The starting design was a 75-residue helical minibinder that lay with its first and third helices against its target, a DUF222 domain-containing protein from Gulosibacter sediminis. Every structure and outcome described here was computed, and none was measured in the laboratory.

Target sequence: MSVTNFSDFSFADHSHADRLRTRFSELMGSWESLTHGRGSSEELAYSLTGADDADVLDFLQHLGAMQRQLGAAVAVVANEVAVRSDVTRGEESLARRNGCRDASDLVAEHLRVEKRDADAYVRIGKDVVGQERWNGERFVPRAPHVATALHEGELGIAHANEIVKLRHRMAPRVLEEELAEGEREIVEVAKTGMRLPDFRKVEARLEAQL

Starting binder: GVSPSELASRAADALFDAIDSGELTSDSGDEDSAFRFAREALRELAGDDSDPEDDARIDEIARVFARLYARELRR

Predicted complex (target, then binder):
Amino acid sequence: MSVTNFSDFSFADHSHADRLRTRFSELMGSWESLTHGRGSSEELAYSLTGADDADVLDFLQHLGAMQRQLGAAVAVVANEVAVRSDVTRGEESLARRNGCRDASDLVAEHLRVEKRDADAYVRIGKDVVGQERWNGERFVPRAPHVATALHEGELGIAHANEIVKLRHRMAPRVLEEELAEGEREIVEVAKTGMRLPDFRKVEARLEAQL
Amino acid sequence: GVSPSELASRAADALFDAIDSGELTSDSGDEDSAFRFAREALRELAGDDSDPEDDARIDEIARVFARLYARELRR
């Protein structure tokens, strides 16, 4: 058996599309349970009024999972926009052809978010997308543990942005092997759902160790 | 029960305080020792009534922070 493209399969057996379908199905199942099968005939706010606390929180948890999965896809697309808008493309820049100064402006316009939110997606996307080599193989992403957790929908954009920024600060001073190990550990902390203020304290502690 | 986020925050605080106070030291530090310390702190926080799901969550979070803690002790 020839598997010349096996190396291109670095992150999962499931595409982003498969992940999104799974999360959407889970969310719709929770929605049906919340409405007792009445579906689209009942307004969400009304259904929530009658639901138990546990059902409300379960639905919110599924909304969160979907939101994280969408964020992963947005980061990947934001990287593609940035690649097509690189300054070396001059007048062929995707951003400039669409009346924007740079990739972040174009991303912000399409997502209808502030520039700083788009900047975060572009920053994350750059670190989690593996570039293709001349032979069809993929480079390992700069932040492989962020990439995996994000792809799996286990990491929110705010945590991902914090970790990527940490990696950028430490890269000039820390061996790549140690940086990758620290990344793995801090990603596991983020996957616990620790809130950002406390998460920043843990990041500061890790940074001091590196 | 106590939320996973709160457990994670308390595990981090407990371990970092123990290192800073000298209660746990680099000479005694390994991942298993840190795990047992973190787990005990989380069980104390969670209270007396634990079910298998709460115990499993406590163990999972304690392991995450034990790995981070063991890294600091190796330095």
């Amino acid at each position: 058996m020839s598997v010349t493209n096996f190396s291109d399969f670095s992150f999962a057996d499931h595409s982003h599309a498969d992940r999104l379908r799974t999360r959407f199905s889970e969310l719709m199942g929770s929605w049906e349970s919340l409405t007792h099968g009445r579906g689209s005939s009942e307004e969400l706010a009304y259904s929530l009024t009658g639901a138990d606390d546990a059902d409300v929180l379960d639905f919110l948890q599924h909304l969160g999972a979907m939101q994280r999965q969408l964020g992963a896809a947005v980061a990947v697309v934001a990287n593609e926009v940035a690649v097509r808008s690189d300054v070396t493309r001059g007048e062929e820049s995707l951003a400039r052809r669409n009346g924007c100064r740079d990739a972040s402006d174009l991303v912000a316009e399409h997502l209808r978010v502030e520039k700083r939110d788009a900047d975060a997606y572009v920053r994350i996307g750059k670190d989690v997308v593996g570039q293709e080599r001349w032979n069809g193989e993929r480079f390992v992403p700069r932040a492989p543990h962020v990439a995996t957790a994000l792809h799996e929908g286990e990491l929110g954009i705010a945590h991902a942005n914090e970790i990527v920024k940490l990696r950028h600060r430490m890269a000039p001073r820390v061996l790549e092997e140690e940086l990758a190990e620290g990344e793995r550990e801090i990603v596991e902390v983020a996957k616990t759902g620790m809130r950002l203020p406390d998460f920043r304290k843990v990041e500061a502690r890790l940074e001091a160790q590196l | 029960g106590v939320s996973p986020s709160e457990l994670a925050s308390r595990a981090a605080d407990a371990l970092f305080d123990a290192i800073d106070s000298g209660e746990l030291t680099s000479d005694s530090g390994d991942e298993d020792s840190a795990f047992r310390f973190a787990r005990e702190a989380l069980r104390e926080l969670a209270g007396d009534d634990s079910d298998p799901e709460d115990d499993a969550r406590i163990d999972e979070i304690a392991r995450v922070f034990a790995r981070l803690y063991a890294r600091e002790l190796r330095r």

Residues numbered up to 75 below are the binder's, and those from 170 onward are the target's. On helix 1, Ser5 hydrogen-bonded to the target backbone at Gly193 and Arg195, Ala8 rested on Thr192 and Met194, and Ser9 hydrogen-bonded to Asp198. Phe16 covered Val202 and Arg205, while Asp20 formed a salt bridge with that arginine. On helix 3, Val64 and Phe65 met a hydrophobic patch around Val189. Near the binder's C-terminus, Arg71, Glu72 and Arg75 made largely polar contacts.

## Round 1: Pro4 and Ser33

Pro4, which grazed the target's Thr192, was changed to Asn, and Ser33, which had no lasting target contact, to Asp. The pair was predicted to be advantageous, and this variant became the incumbent, the best design so far and the basis for further mutations. Asn4 still only grazed Thr192, and Asp33 found no partner. Elsewhere, Arg67 no longer sat close to the target's like-charged Arg184. That may have helped, but the mutated residues' own contacts did not explain the gain.

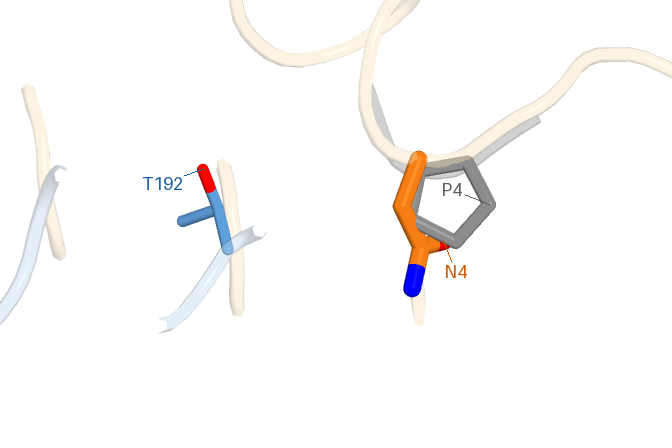
Pro4 to Asn beside Thr192, with the old side chain in gray, the new one in orange and the target residue in blue. Throughout, dashed lines are the polar contacts of just the one model drawn; the text follows the consensus of the predictions, so the two can differ.

## Round 2: Ser50 and Ile61

Ser50 to Pro altered a loop residue outside the interface, and Ile61 to Tyr replaced one that brushed the target's Thr192. The result was predicted to be severely damaging. Tyr61 settled against Thr192 and Pro50 made no stable contact, so the interface offered no clear cause. Either the rigid proline or the bulky ring may have strained the binder's fold.

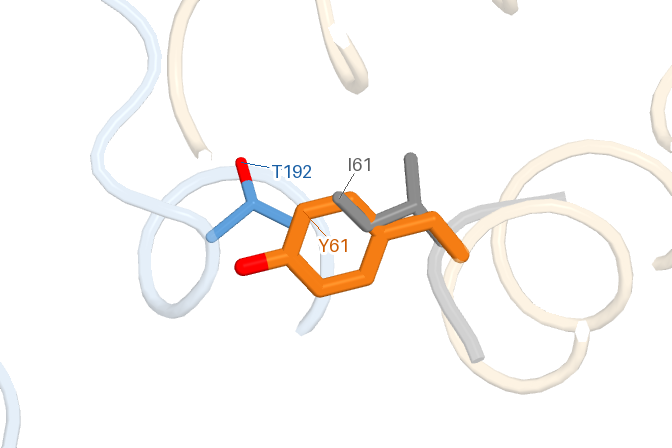
Ile61 to Tyr next to the target's Thr192.

## Round 3: Ser5 and Phe65

The mutations were Ser5 to Tyr, at the hydrogen bond to the target's Arg195 backbone, and Phe65 to Ile, over Val189 and Met194. Together they were predicted to be highly damaging, and the binder could no longer be placed reliably. Crowding at position 5 and reduced hydrophobic coverage at position 65 were both plausible causes.

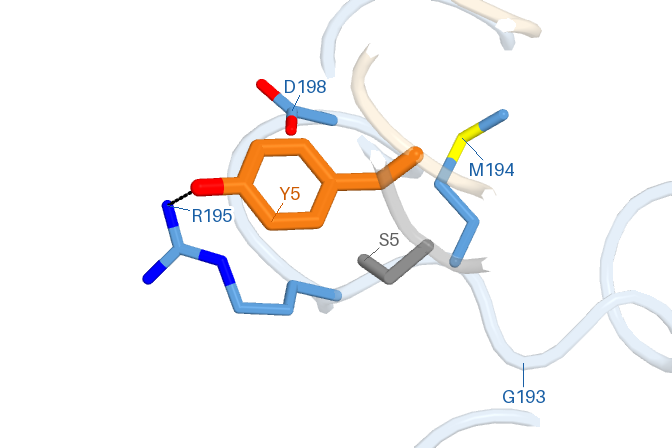
Ser5 to Tyr with target residues Gly193, Met194, Arg195 and Asp198.

## Round 4: Asn4 and Phe65

Asn4, at the edge of the target's Thr192, went to Tyr, while Phe65, on Val189 and Met194, went to Lys. A strongly damaging effect was predicted, with no dependable binding geometry. Placing a charge on a hydrophobic patch seemed the likelier fault, although Tyr4 was not tested alone.

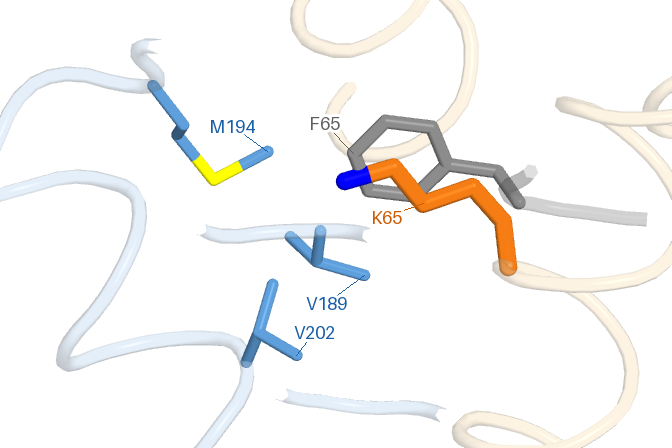
Phe65 to Lys with the target's Val189, Met194 and Val202.

## Round 5: Arg71 and Arg75

Arg71, salt-bridged to the target's Glu185, was changed to Tyr, and Arg75, lying against Gln209, to Thr. This combination was predicted to be advantageous and became the incumbent.

Tyr71 hydrogen-bonded to the Glu178 backbone and nestled among Glu178, Glu181, Gly182 and Leu206, while Thr75 also touched Glu178. Val64 gained contact with Thr192, and Glu72 reached Leu206 but lost its salt bridge to Arg205. Glycine leaves a hollow on a helix surface, and the ring probably suited the one at Gly182, with its hydroxyl providing an anchor. The two mutations' contributions were not separated, however.

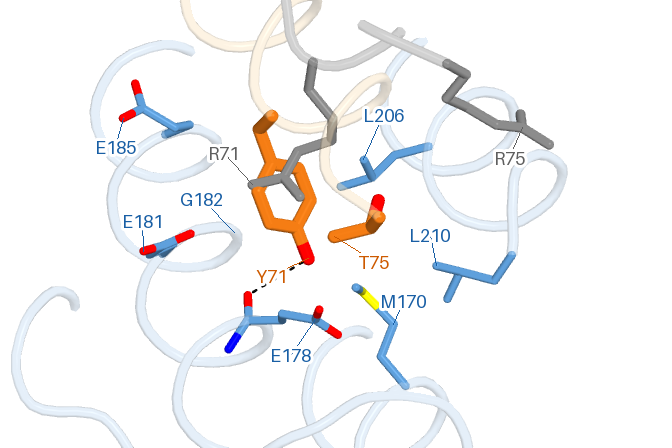
Arg71 to Tyr and Arg75 to Thr among target residues including Glu178, Glu181, Gly182 and Leu206.

## Round 6: Leu68 and Tyr71

Leu68 to Phe enlarged a residue touching the target's Leu206, and Tyr71 to Arg replaced the ring over Gly182. The prediction was that these were very damaging. Phe68 reached Glu185, Val189, Val202 and Leu206. Arg71 paired with Glu181 but lacked the tyrosine's packing and backbone hydrogen bond, and Thr75 left Glu178. The salt bridge was probably a poor exchange for the ring's fit.

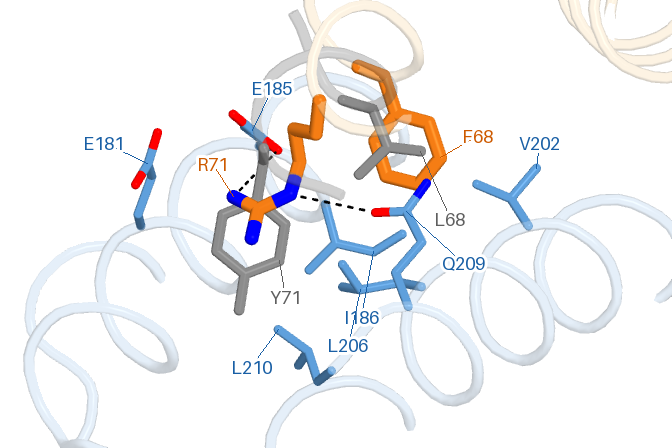
Leu68 to Phe and Tyr71 to Arg near the target's Glu181, Glu185, Val202 and Leu206.

## Round 7: Glu60 and Leu68

Leu68, against the target's Leu206, again went to Phe, this time with Glu60 to Val at a position without steady target contact. The variant was predicted to be damaging. Phe68 contacted Ile186, Val189, Val202 and Leu206, while Thr75 lost Glu178. The broader packing did not explain the setback; valine, a poorer helix former than glutamate, may have unsettled helix 3.

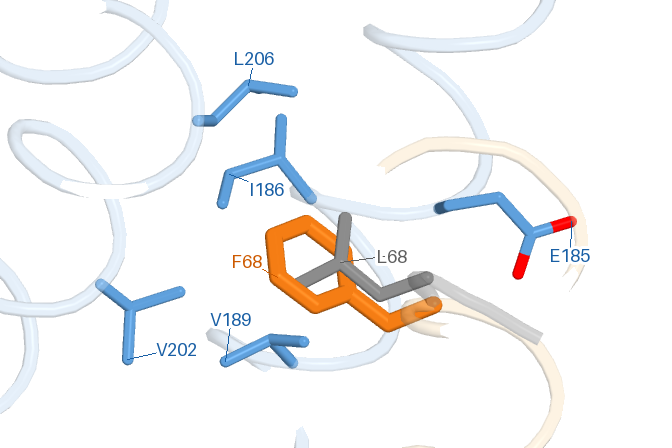
Leu68 to Phe amid the target's Glu185, Ile186, Val189, Val202 and Leu206.

## Round 8: Asn4 and Phe16

Asn4 to Ser changed the light contact with the target's Thr192, and Phe16 to Ala removed the ring on Val202 and Arg205. The pair was predicted to be tolerated, and with no clear gain the incumbent stayed. Ser4 still skimmed Thr192, and Ala16 kept only Arg205. Leu68 gained Glu185 and Val189, and Tyr69 reached Arg205, perhaps offsetting the missing ring and the contacts lost by Glu72 and Thr75.

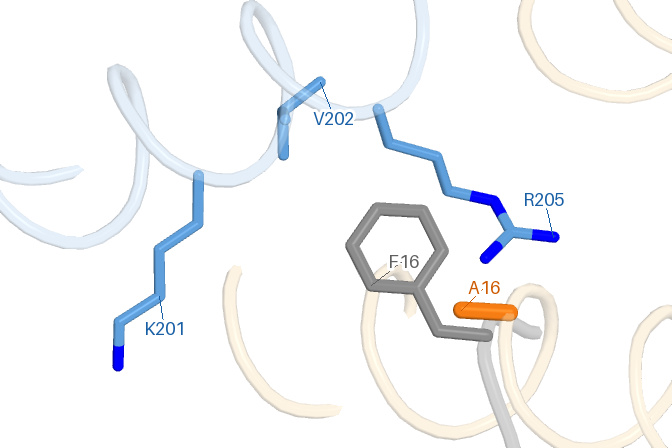
Phe16 to Ala opposite the target's Lys201, Val202 and Arg205.

## Round 9: Ser9 and Arg67

Ser9, hydrogen-bonded to the target's Asp198, was mutated to Val, and Arg67, close to Arg184 and now salt-bridged to Glu185, to Trp. This was predicted to be severely damaging. The new side chains still touched Asp198 and Glu185 respectively, but both polar bonds vanished, as did Thr75's contact with Glu178. Covering carboxylates without bonding to them probably carried a desolvation cost.

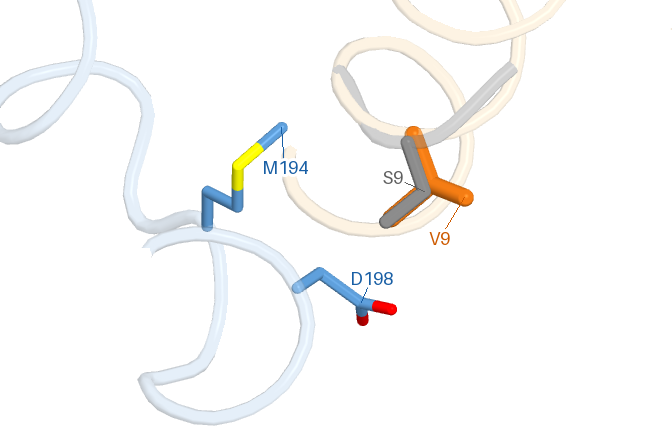
Ser9 to Val beside the target's Met194 and Asp198.

## Round 10: Arg67 and Arg74

Arg67 and Arg74, salt-bridged to the target's Glu185 and Glu181 respectively, were each changed to Lys. Predicted to be tolerated, the exchange left the incumbent in place. Lys74 preserved its bridge, whereas Lys67 only brushed Glu185, suggesting that the bridge at position 67 was dispensable, at least while a positive charge remained.

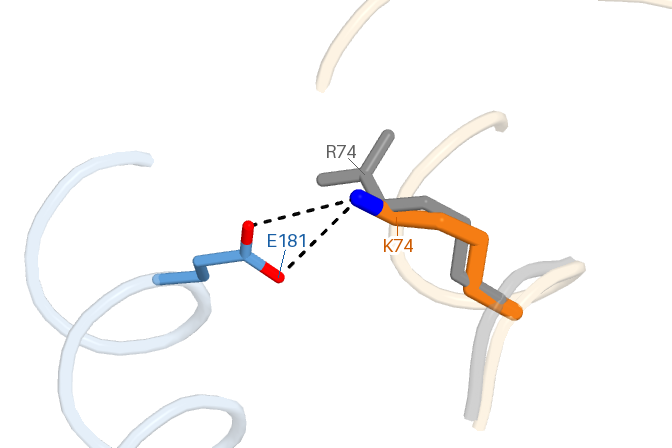
Arg74 to Lys facing the target's Glu181.

## Round 11: Arg67 and Leu68

Arg67 to Tyr replaced the partner of the target's Glu185, and Leu68 to Asn the residue against Leu206. The mutations were predicted to be highly damaging, and no trustworthy arrangement of the complex emerged. A small polar amide was probably ill suited to the hydrophobic surroundings of position 68, though Tyr67 may have contributed.

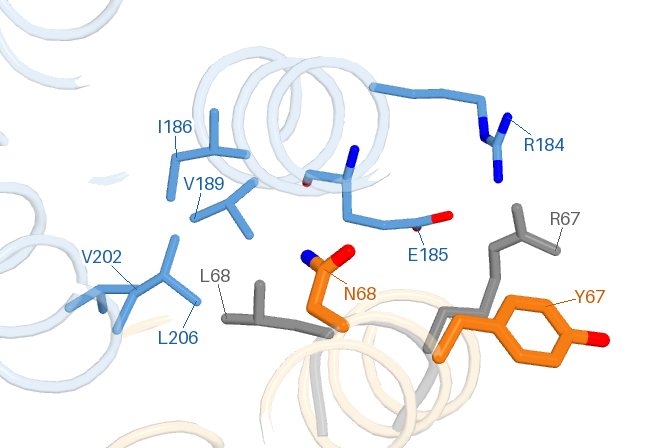
Arg67 to Tyr and Leu68 to Asn, overlaid on the incumbent's pose, with target residues including Arg184, Glu185, Val189 and Leu206.

## Round 12: Phe16, Asp20 and Tyr71

Phe16, on the target's Val202 and Arg205, went to Trp; Asp20, paired with Arg205, to Tyr; and Tyr71, over Gly182, to Arg. A strongly damaging outcome was predicted. Trp16 touched only Arg205, Tyr20 had no stable partner, and Asp13 took over the salt bridge. Arg71 paired with Glu178 and touched Gly182, but Arg74 and Thr75 lost their partners. Losses on both helices probably added up.

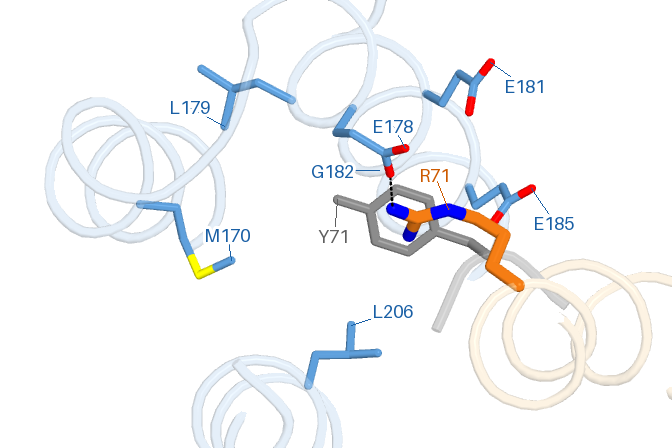
Tyr71 to Arg among target residues including Glu178, Glu181, Gly182 and Leu206.

## Round 13: Ser9 and Tyr71

Ser9 to Asp, at the hydrogen bond to the target's Asp198, accompanied Tyr71 to Arg, at the Gly182 hollow. These too were predicted to be very damaging. Asp9 formed a salt bridge with Lys201 but sat close to the negative Asp198. Arg71 bridged Glu181 and Glu185, and Glu72 regained Arg205, while Val64, Glu72 and Thr75 lost packing contacts. The added salt bridges apparently could not offset repulsion and poorer packing.

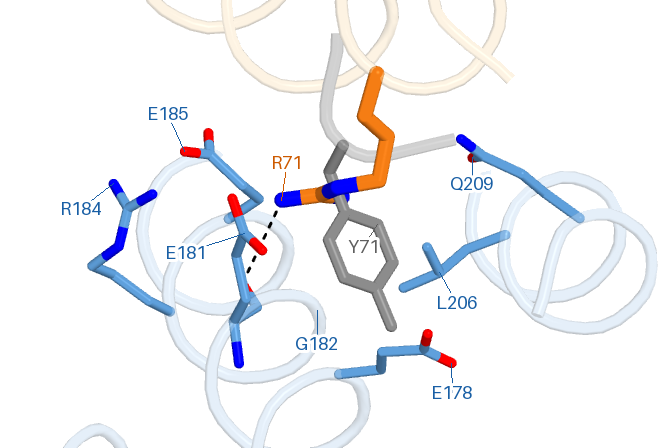
Tyr71 to Arg near the target's Glu178, Glu181, Gly182 and Glu185.

## Round 14: Leu68 and Glu72

Leu68, on the target's Leu206, was changed to His, and Glu72, on Leu206 and Gln209, to Val. The variant was predicted to be severely damaging. His68 touched Val189, Val202 and Leu206, Val72 kept both neighbours, and Ser9 lost its packing against Asp198. Burying polar ring nitrogens among hydrocarbon side chains was a plausible cause, although valine may also have weakened the helix.

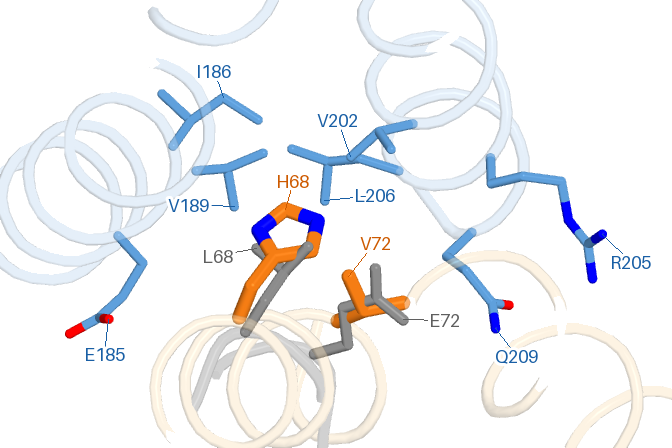
Leu68 to His and Glu72 to Val with target residues including Val189, Val202, Leu206 and Gln209.

## Round 15: Asp13, Arg67 and Leu68

Asp13, without a regular target partner, went to Glu; Arg67, paired with Glu185, to Tyr; and Leu68, against Leu206, to Gln. The trio was predicted to be highly damaging and left the binder's placement uncertain. As in round 11, an amide at position 68 was suspect, but it again came with Tyr67.

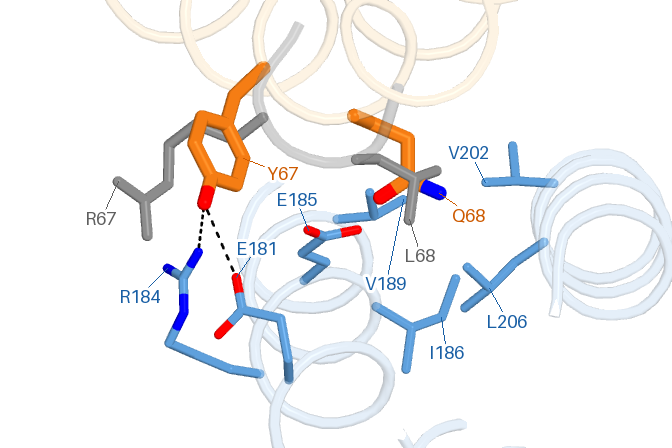
Arg67 to Tyr and Leu68 to Gln near the target's Arg184, Glu185, Val189 and Leu206.

## Round 16: Asn4 and Asp20

Asn4, lightly touching the target's Thr192, was mutated to His, and Asp20, salt-bridged to Arg205, to Gln. The effect was predicted to be damaging. His4 remained peripheral, Gln20 made no lasting contact, and Phe16 slipped off Val202. Asp13 paired with Arg205 instead, seemingly an incomplete substitute for Asp20.

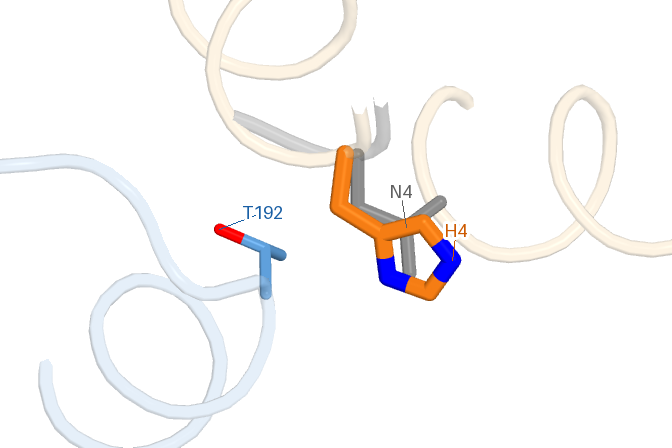
Asn4 to His beside the target's Thr192.

## Round 17: Ser5, Leu68 and Glu72

Ser5, bonded to the target's Arg195 backbone, went to Ala; Leu68, on Leu206, to Phe; and Glu72, on Leu206 and Gln209, to Thr. Together they were predicted to be advantageous and gave a new incumbent.

Ala5 rested against Arg195 without the hydrogen bond, Phe68 spanned Ile186, Val189, Val202 and Leu206, and Thr72 only skimmed Leu206 and Gln209. Thr75 lost Glu178. Phe68 had made the same contacts in round 7, so the accompanying mutations evidently mattered. A shorter side chain at position 72, one helical turn away, may have accommodated the ring, but no mutation could be credited alone.

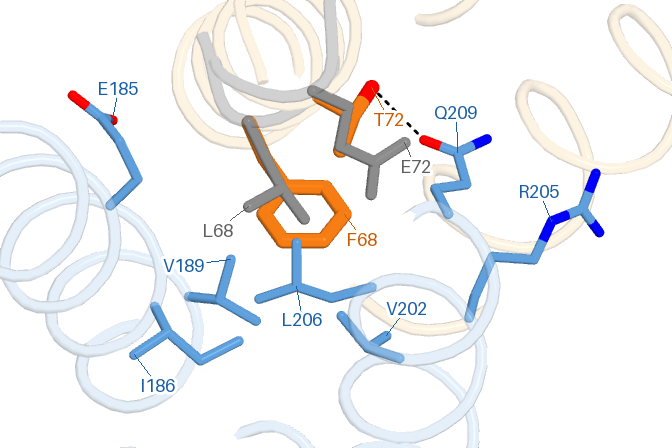
Leu68 to Phe and Glu72 to Thr with target residues including Ile186, Val189, Val202, Leu206 and Gln209.

## The resulting design

The round 17 variant was the best overall, predicted to be far better than the start, with a confidently modelled interface. It carried Pro4 to Asn, Ser5 to Ala, Ser33 to Asp, Leu68 to Phe, Arg71 to Tyr, Glu72 to Thr and Arg75 to Thr.

Final binder: GVSNAELASRAADALFDAIDSGELTSDSGDEDDAFRFAREALRELAGDDSDPEDDARIDEIARVFARFYAYTLRT

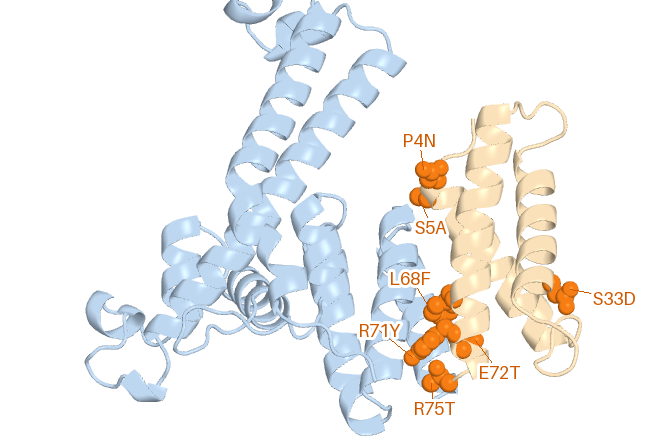
The final complex, with the target in pale blue, the binder in pale orange and side chains that differ from the start as orange spheres.

## What the target asked of a binder

The predictions favored a hydrophobic face on binder helix 3, with Val64, Phe65 and Phe68 covering the target's Ile186, Val189, Met194, Val202 and Leu206. Leucine also served at position 68, where phenylalanine prevailed in only one combination. Beside this face they favored Tyr71, lying over Gly182 and bonded to the Glu178 backbone.

Around that core, the preferred designs matched the target's charged groups: a small hydrogen-bond donor at binder position 9 for Asp198, an acid at 20 for Arg205, and Arg or Lys at 67 and 74 near Glu185 and Glu181. Position 5 accepted Ser or Ala, and the ring at 16 appeared dispensable.

The changes to avoid, each inferred from combined mutations, were polar side chains at 68, Ile or Lys at 65, a return to Arg at 71, Val or Asp at 9, and loss of the acid at 20. Extra salt bridges did not rescue predicted binding in variants that gave up close packing.